# Side chains at the interface of a minibinder and a DUF11 protein

The starting design was a 63-residue minibinder modelled against the β-strands of a DUF11 domain-containing protein from Sphingomonadaceae. All structures and binding effects here are model predictions, and experiments might show something different.

Target sequence: MKRKLALAGMAAWAMIAPAAMAKPDLRVERQMFVERVHTDINGRHRRILASASRAAPGDQLVFVVHWRNEGSEPVQGIALTNPVPRGALLTEADPAMQVSVDGGTRWGRLEDLWLPTPLGGARRAVPADITHLRWAMPSRLSPGETARLSYRAMMR

Starting binder sequence: FIIISPEDYRRAAAEARRRRGDNPDDDYIEIFDAVLKDIDGRLWDVEYVLIDGDVFILDAKLR

Backbone model:
Amino acid sequence: MKRKLALAGMAAWAMIAPAAMAKPDLRVERQMFVERVHTDINGRHRRILASASRAAPGDQLVFVVHWRNEGSEPVQGIALTNPVPRGALLTEADPAMQVSVDGGTRWGRLEDLWLPTPLGGARRAVPADITHLRWAMPSRLSPGETARLSYRAMMR
Amino acid sequence: FIIISPEDYRRAAAEARRRRGDNPDDDYIEIFDAVLKDIDGRLWDVEYVLIDGDVFILDAKLR
């Protein structure tokens, strides 16, 4: 039947194109806000997120991350990595969060990380040493699905 | 890491949209406080925001 020849031709073209696009295609969007107290027109104090064009020492930072699977395959075991802005101190502990103190080479819980010292020994890492954050998302993300998370830090 | 029930997630989003509609000229994102139920039925004191139609949990404390 002639229709089977047309299907074979489409399959060959599709095999080339899908193989070239088999990689996960995650769209990630990151926003940073500053938490402020705003007084409304009625004189009431409200807690708000404002655009963070520049953060100052003592500011509470709120980071918001959206991500979407724009690919054609389900994705799981995703690790979203964010650099910690210079001068920011992470103020939350999350069991699902890993940190790095060496620019993203080694990852773990902060209490399990060590840094070399000038004297050739090692010291425990402290929150101020964190350079990067990573979350291991446990759930599967189907094509077209979105996920989101947020976290806080303090500007030093 | 908590998973708020879908019903309470939708309820939180609806409340934030209603509040936003009452203040359409504001250029900031209001932080809301609510009691929300997780998928296991536990109640949490939650701080959240609405950004681009999605609810983001900023803080949660088990009641």
């Amino acid at each position: 039947m002639k229709r089977k020849l047309a299907l074979a031709g489409m399959a060959a073209w599709a095999m080339i194109a899908p193989a070239a696009m088999a990689k996960p295609d995650l769209r990630v969007e990151r926003q940073m806000f500053v938490e402020r107290v705003h007084t409304d027109i009625n004189g009431r104090h409200r807690r708000i997120l404002a655009s963070a064009s520049r953060a100052a020492p003592g500011d509470q930072l709120v980071f918001v991350v959206h991500w979407r699977n724009e690919g054609s395959e389900p994705v799981q075991g995703i690790a979203l990595t964010n650099p910690v802005p210079r001068g920011a101190l992470l103020t939350e502990a999350d069991p699902a969060m890993q940190v790095s103190v060496d620019g993203g080479t080694r990852w773990g819980r902060l209490e399990d990380l060590w840094l070399p010292t000038p004297l050739g020994g090692a010291r425990r890492a402290v929150p101020a040493d964190i350079t990067h954050l990573r979350w291991a998302m446990p759930s599967r993300l189907s094509p077209g699905e979105t996920a989101r998370l947020s976290y806080r830090a303090m500007m030093r | 890491f908590i998973i708020i029930s879908p019903e309470d997630y939708r309820r939180a989003a609806a409340e934030a949209r209603r509040r936003r509609g009452d203040n359409p000229d504001d250029d900031y994102i209001e932080i809301f406080d609510a009691v929300l139920k997780d998928i296991d039925g536990r109640l949490w004191d939650v701080e959240y925001v609405l950004i681009d139609g999605d609810v983001f949990i900023l803080d949660a404390k088990l009641r």

A binder loop, Y28 to I31, ran alongside target R46 to L49, forming backbone hydrogen bonds with that strand. Binder E30, D33, E47 and D54 made salt bridges with target arginines, while binder I29, V49, I51 and F56 covered a hydrophobic patch around target F33, L49 and V64. Each trial was compared with the parent sequence, meaning the best design up to that point.

Trial 1. E30V/L58Q was computed to be strongly unfavorable. In the parent sequence, binder E30 formed a salt bridge with target R46, and binder L58, on strand 3, grazed target V62, E92, S150 and R152. The variant could not be placed reliably on the target. Losing the charge pair or making the strand more polar might have hurt, but the two effects could not be separated.

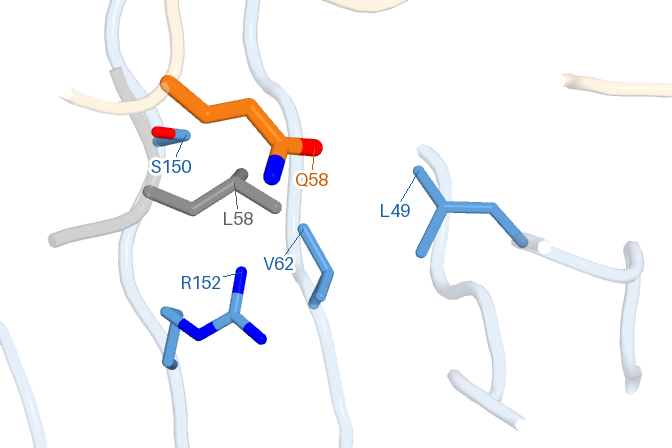
L58Q near target L49, V62, S150 and R152, with the old side chain gray, the new one orange and target residues blue. Here and below, any dashes link polar atoms that lie close in one sampled model; the description keeps to bonds found in a majority of the models.

Trial 2. F1D was computed to be neutral. At the binder's N-terminus, F1 had only brushed target D94, and the aspartate found no lasting partner. Elsewhere, binder Y28 gained a hydrogen bond to target H38, while binder I51 and I57 lost contact with target F33 and S150, respectively. The mutation was not kept.

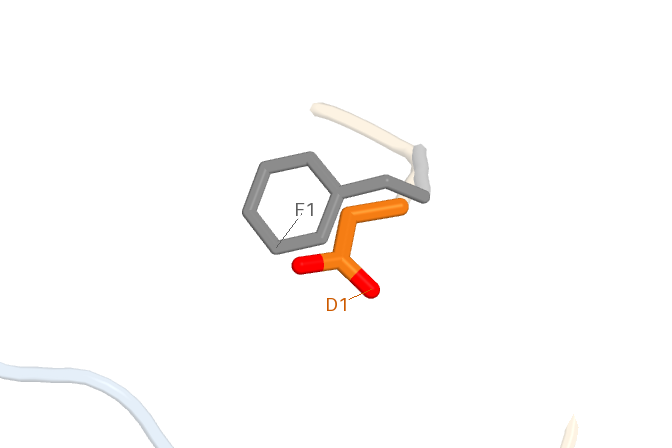
F1D, with the old binder laid onto the new pose and no target residue near enough to draw.

Trial 3. For D33K/E47V, the computed effect was unfavorable. Both binder acids, on strands 1 and 2, had paired with target R47, and E47 also reached target R152. The variant had no dependable pose. Reversing one charge and removing the other plausibly spoiled the match to these arginines.

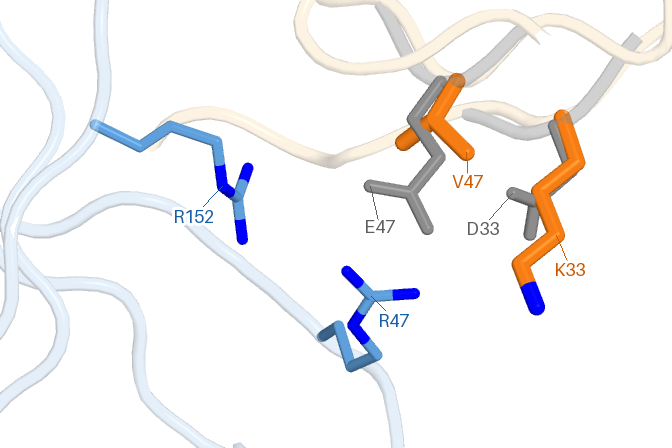
D33K/E47V beside target R47 and R152.

Trial 4. I29V was computed to be unfavorable. This binder loop residue had rested on target F33 and shared a backbone hydrogen bond with target L49. Valine is one carbon smaller and may have reached the aromatic ring less well, although the variant's placement was too uncertain to confirm that.

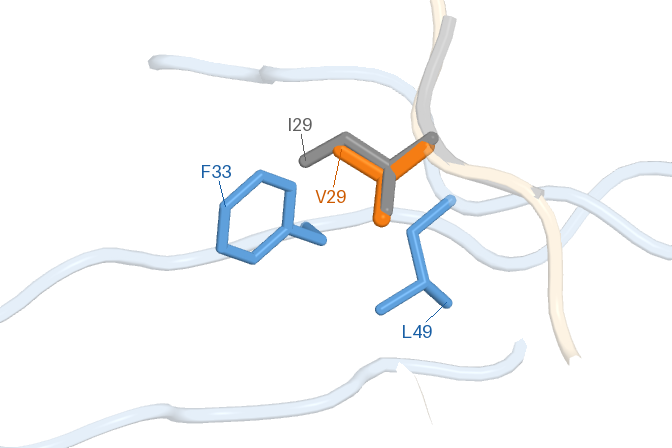
I29V with target F33 and L49.

Trial 5. D54L/F56M, on binder strand 3, made little computed difference and was not retained. L54 still lay against target R148 but could not form the aspartate's salt bridge. M56 kept the phenylalanine's contacts with target V64 and R148, exchanging H66 for L149. Either both mutations were tolerated or their effects offset each other.

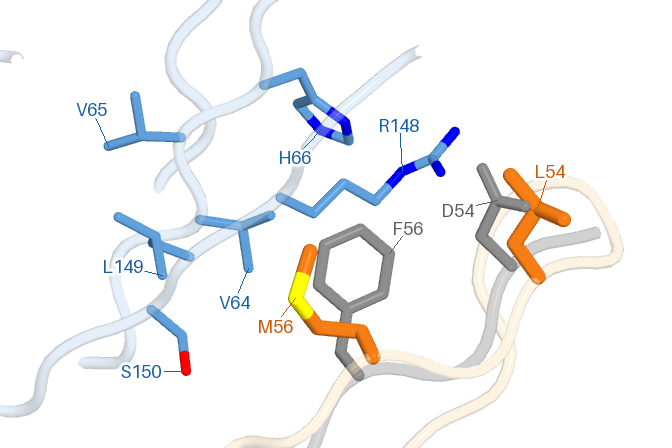
D54L/F56M among target V64, H66, R148 and L149.

Trial 6. D54E was computed to be neutral, so the parent sequence stayed. Like aspartate, the longer glutamate leaned on target R148 and formed a salt bridge with it. The flexible arginine could apparently accommodate either acid.

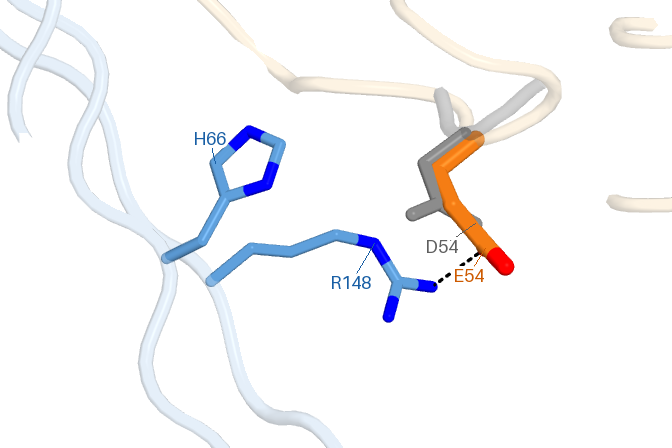
D54E next to target H66 and R148.

Trial 7. Y9R, in binder helix 1, was computed to be favorable and entered the parent sequence. The tyrosine had made only glancing contact with target R148, and the arginine put a positive charge close to that same residue. Like charges ordinarily repel, so the contacts did not explain the gain.

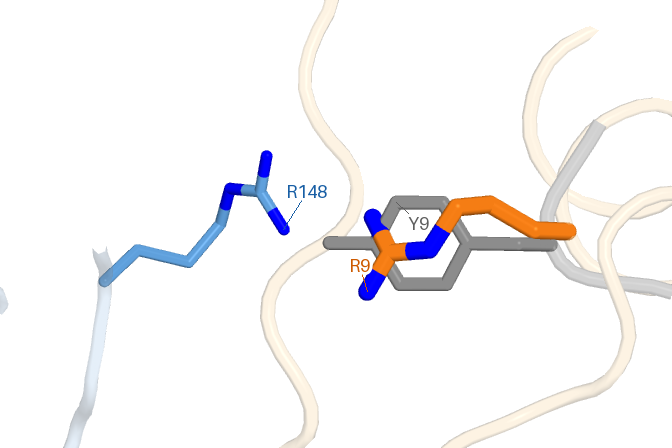
Y9R and target R148.

Trial 8. The computed effect of D59Y was strongly unfavorable. Binder D59, on strand 3, had sat near target E92, so removing its negative charge might have been expected to relieve repulsion. Instead, no reliable pose emerged. The bulky ring may have fitted poorly, but the contacts offered no clear cause.

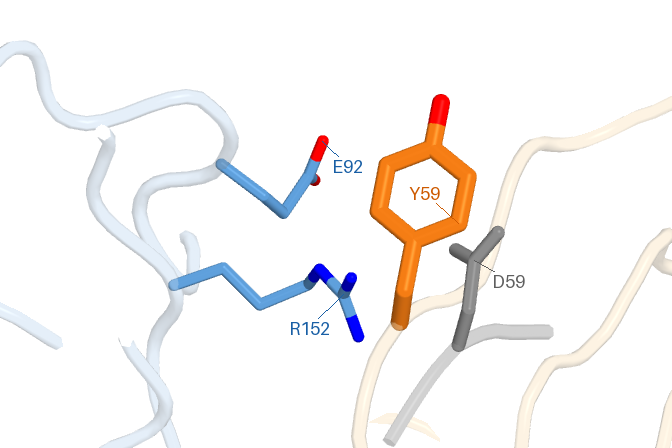
D59Y near target E92 and R152.

Trial 9. E47W/V55M was computed to be highly unfavorable. Binder E47 had bridged target R47 and R152, whereas binder V55, on strand 3, only skimmed target R148. The variant's position on the target was unresolved. A large neutral ring cannot replace those salt bridges, which offered a plausible explanation, though the methionine may also have contributed.

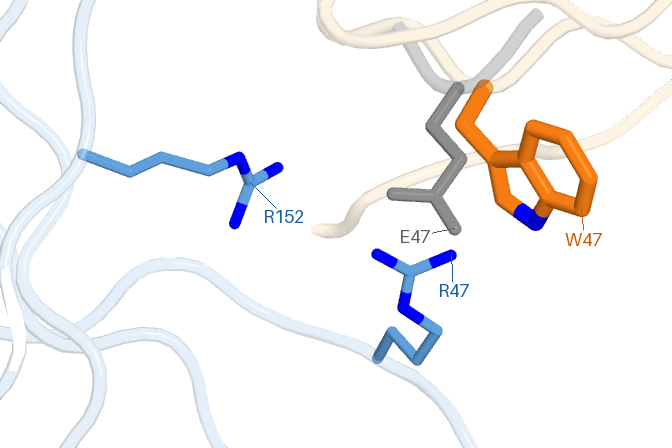
E47W with target R47 and R152.

Trial 10. F56I was computed to be strongly favorable and was carried forward with Y9R. The phenylalanine had contacted target V64, H66 and R148, while isoleucine kept only R148. Binder D52 gained a salt bridge to that arginine, and binder R9 no longer sat near it. A compact, β-branched residue may have suited strand 3 better than the ring did. Unbranched methionine had brought no such gain, although it was tested only alongside D54L.

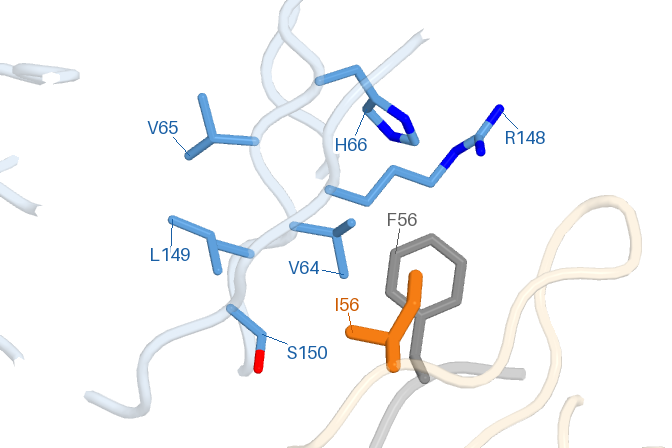
F56I among target V64, H66, R148 and S150.

Trial 11. With I29W, the computed outcome was essentially unchanged, and the mutation was not kept. Tryptophan preserved the packing on target F33 and the backbone bond to target L49. Binder E30, I56 and L58 gained packing against target R46, V64 and L49, respectively, while binder D52 lost its salt bridge. The site appeared to have room for a larger side chain.

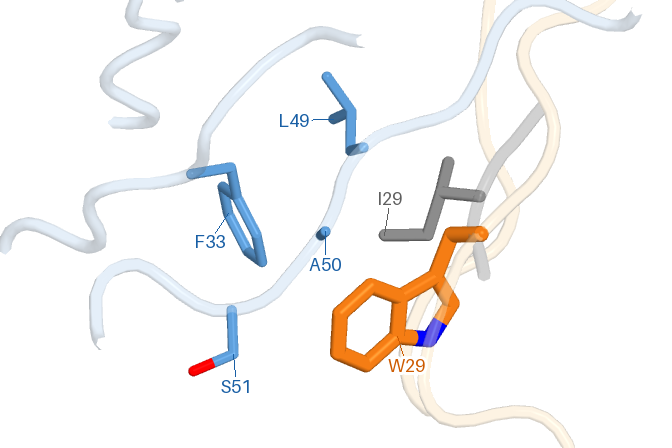
I29W beside target F33, L49, A50 and S51.

Trial 12. I29Y was computed to be neutral, leaving isoleucine in the parent sequence. Tyrosine held the same contacts with target F33 and L49, and binder E30 added packing against target R46. Together with valine and tryptophan, this suggested that position 29 needed a minimum reach, with little reward for extra size.

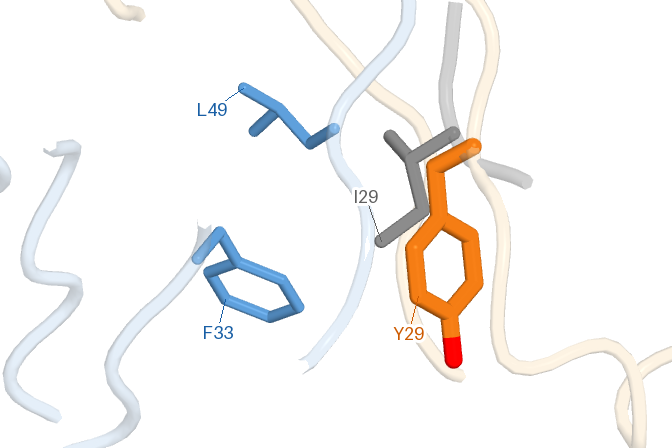
I29Y with target F33 and L49.

Trial 13. In the binder loop, E30Y/I31F was computed to be unfavorable. Y30 lay against target R46 and I48 in place of the salt bridge to R46. F31 retained the isoleucine's contacts with target E35 and R47 to L49, including the backbone bond to R47. Binder D33 and D52 also lost their salt bridges. The added packing seemingly failed to repay the lost charge pairs, though neither mutation was tested alone.

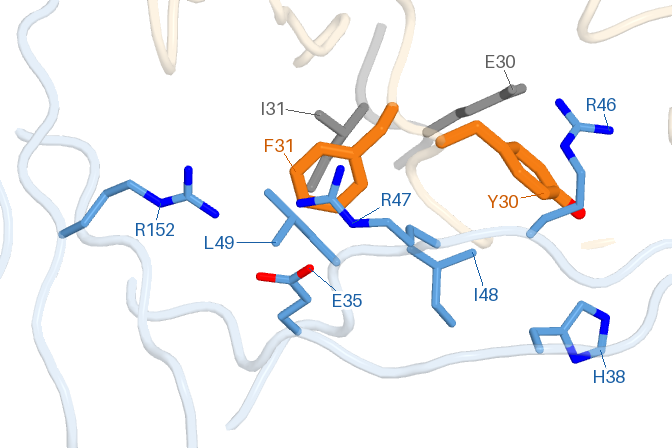
E30Y/I31F alongside target E35, R46, R47, I48 and L49.

Trial 14. D52L had an unfavorable computed effect. This binder loop aspartate had paired with target R148, whereas leucine merely grazed target E29 and H66. The same bridge had vanished without penalty in trial 11, so its loss was probably not the whole cause. Leaving a hydrophobic side chain with little to pack against may have mattered too.

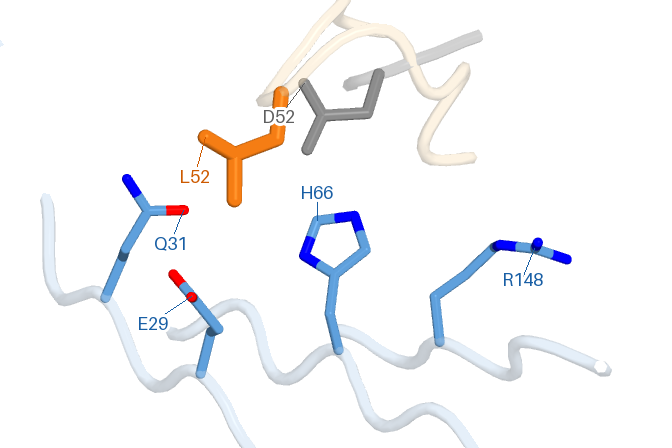
D52L near target E29, Q31, H66 and R148.

Trial 15. V49Q/I51F was computed to be strongly unfavorable. On binder strand 2, V49 had covered target L49 and I51 had met target F33. No trustworthy pose was obtained for the variant. A polar amide on the hydrophobic patch, crowding by the larger ring, or both could have been responsible.

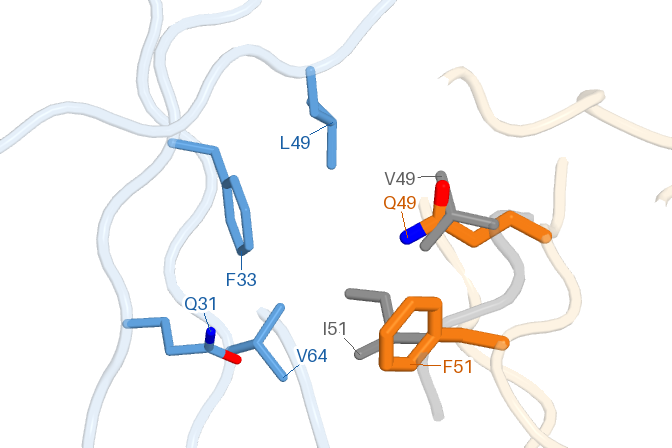
V49Q/I51F laid onto the earlier design's pose, with target Q31, F33, L49 and V64.

Trial 16. I3R/R9Y was computed to be favorable and became the parent sequence, restoring the original tyrosine. Neither binder position, in the N-terminal loop or helix 1, held a persistent target contact before or after. Elsewhere, binder I56 gained packing on target V64, binder D59 no longer lay near target E92, and binder D52 lost its salt bridge. The benefit may have been indirect and could not be assigned to either mutation.

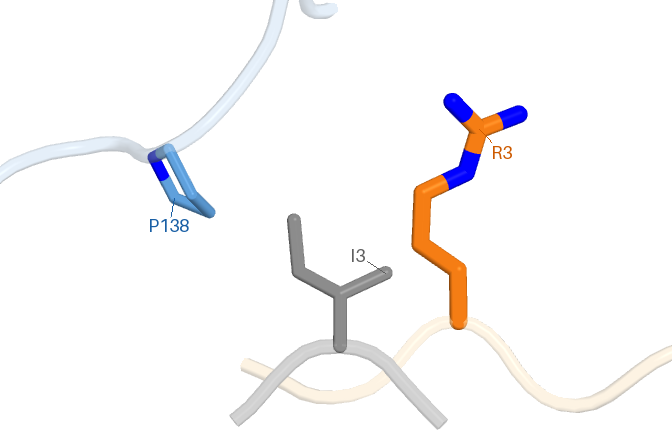
I3R and target P138.

Trial 17. For I57G/L58F, the computed result was highly unfavorable. Binder I57 had made a backbone hydrogen bond to target S150, with binder L58 lightly touching the surface nearby. The variant adopted a different pose, in which G57 made only faint contacts and F58 lay against target V28, I78 and L80, with a backbone bond to V28. Glycine's flexibility may have loosened strand 3, or the new ring may have favored another site.

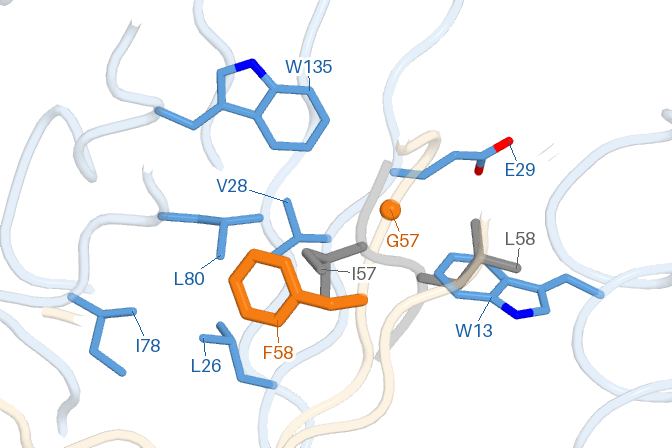
I57G/L58F, with the old binder laid onto the new pose near target V28, I78, L80 and W135.

Trial 18. D59H was computed to be strongly unfavorable. The aspartate had only brushed target R152, while histidine formed a hydrogen bond to target E92 and binder F1 gained packing on target W135. These contacts did not account for the loss. Since tyrosine also fared badly, position 59 may have needed a small or acidic side chain.

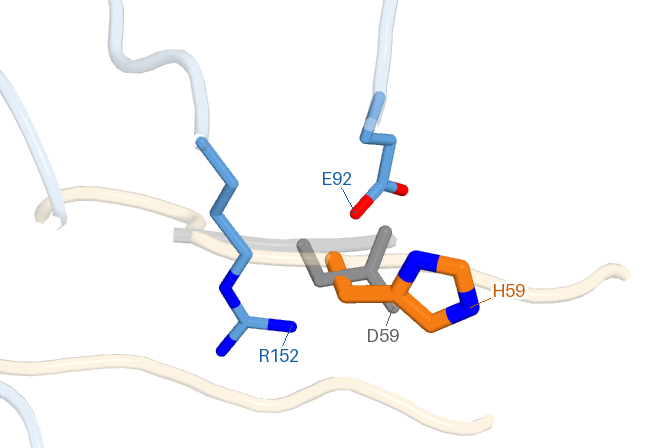
D59H near target E92 and R152.

The best design overall came from trial 16. It differed from the start by I3R/F56I and was computed to be far more favorable.

Final binder sequence: FIRISPEDYRRAAAEARRRRGDNPDDDYIEIFDAVLKDIDGRLWDVEYVLIDGDVIILDAKLR

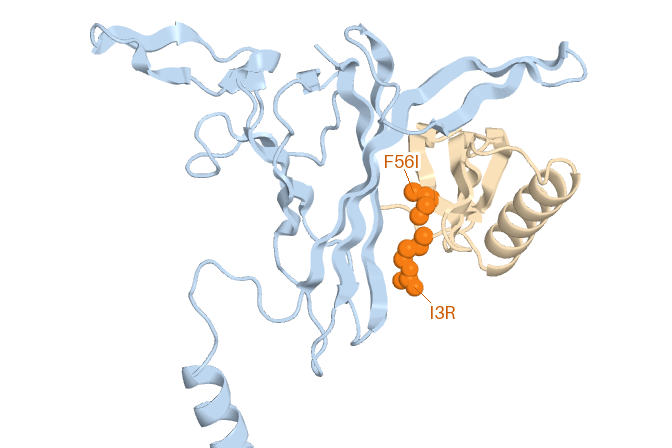
The final complex, with the target pale blue, the binder pale orange and the side chains of I3R/F56I as orange spheres.

The predictions favored a binder that met this target's arginines with acids and its hydrophobic patch with nonpolar side chains. Binder E30 paired with target R46, binder D33 and E47 with target R47, and E47 also with target R152. Binder V49 and I51 covered target L49 and F33, while backbone hydrogen bonds from binder I29, I31 and I57 aligned the two proteins. The clearest single gain came from isoleucine in place of phenylalanine at binder position 56, against target V64 and R148. Binder position 29 accepted isoleucine or a large aromatic residue, and position 54 accepted either acid.

On the binder, the predictions disfavored valine at 29, leucine at 52, and tyrosine or histidine at 59. Paired mutations also argued, less specifically, against removing the acids at 30, 33 and 47 or replacing the β-branched residues at 49, 51 and 57 with polar, bulky or very flexible ones.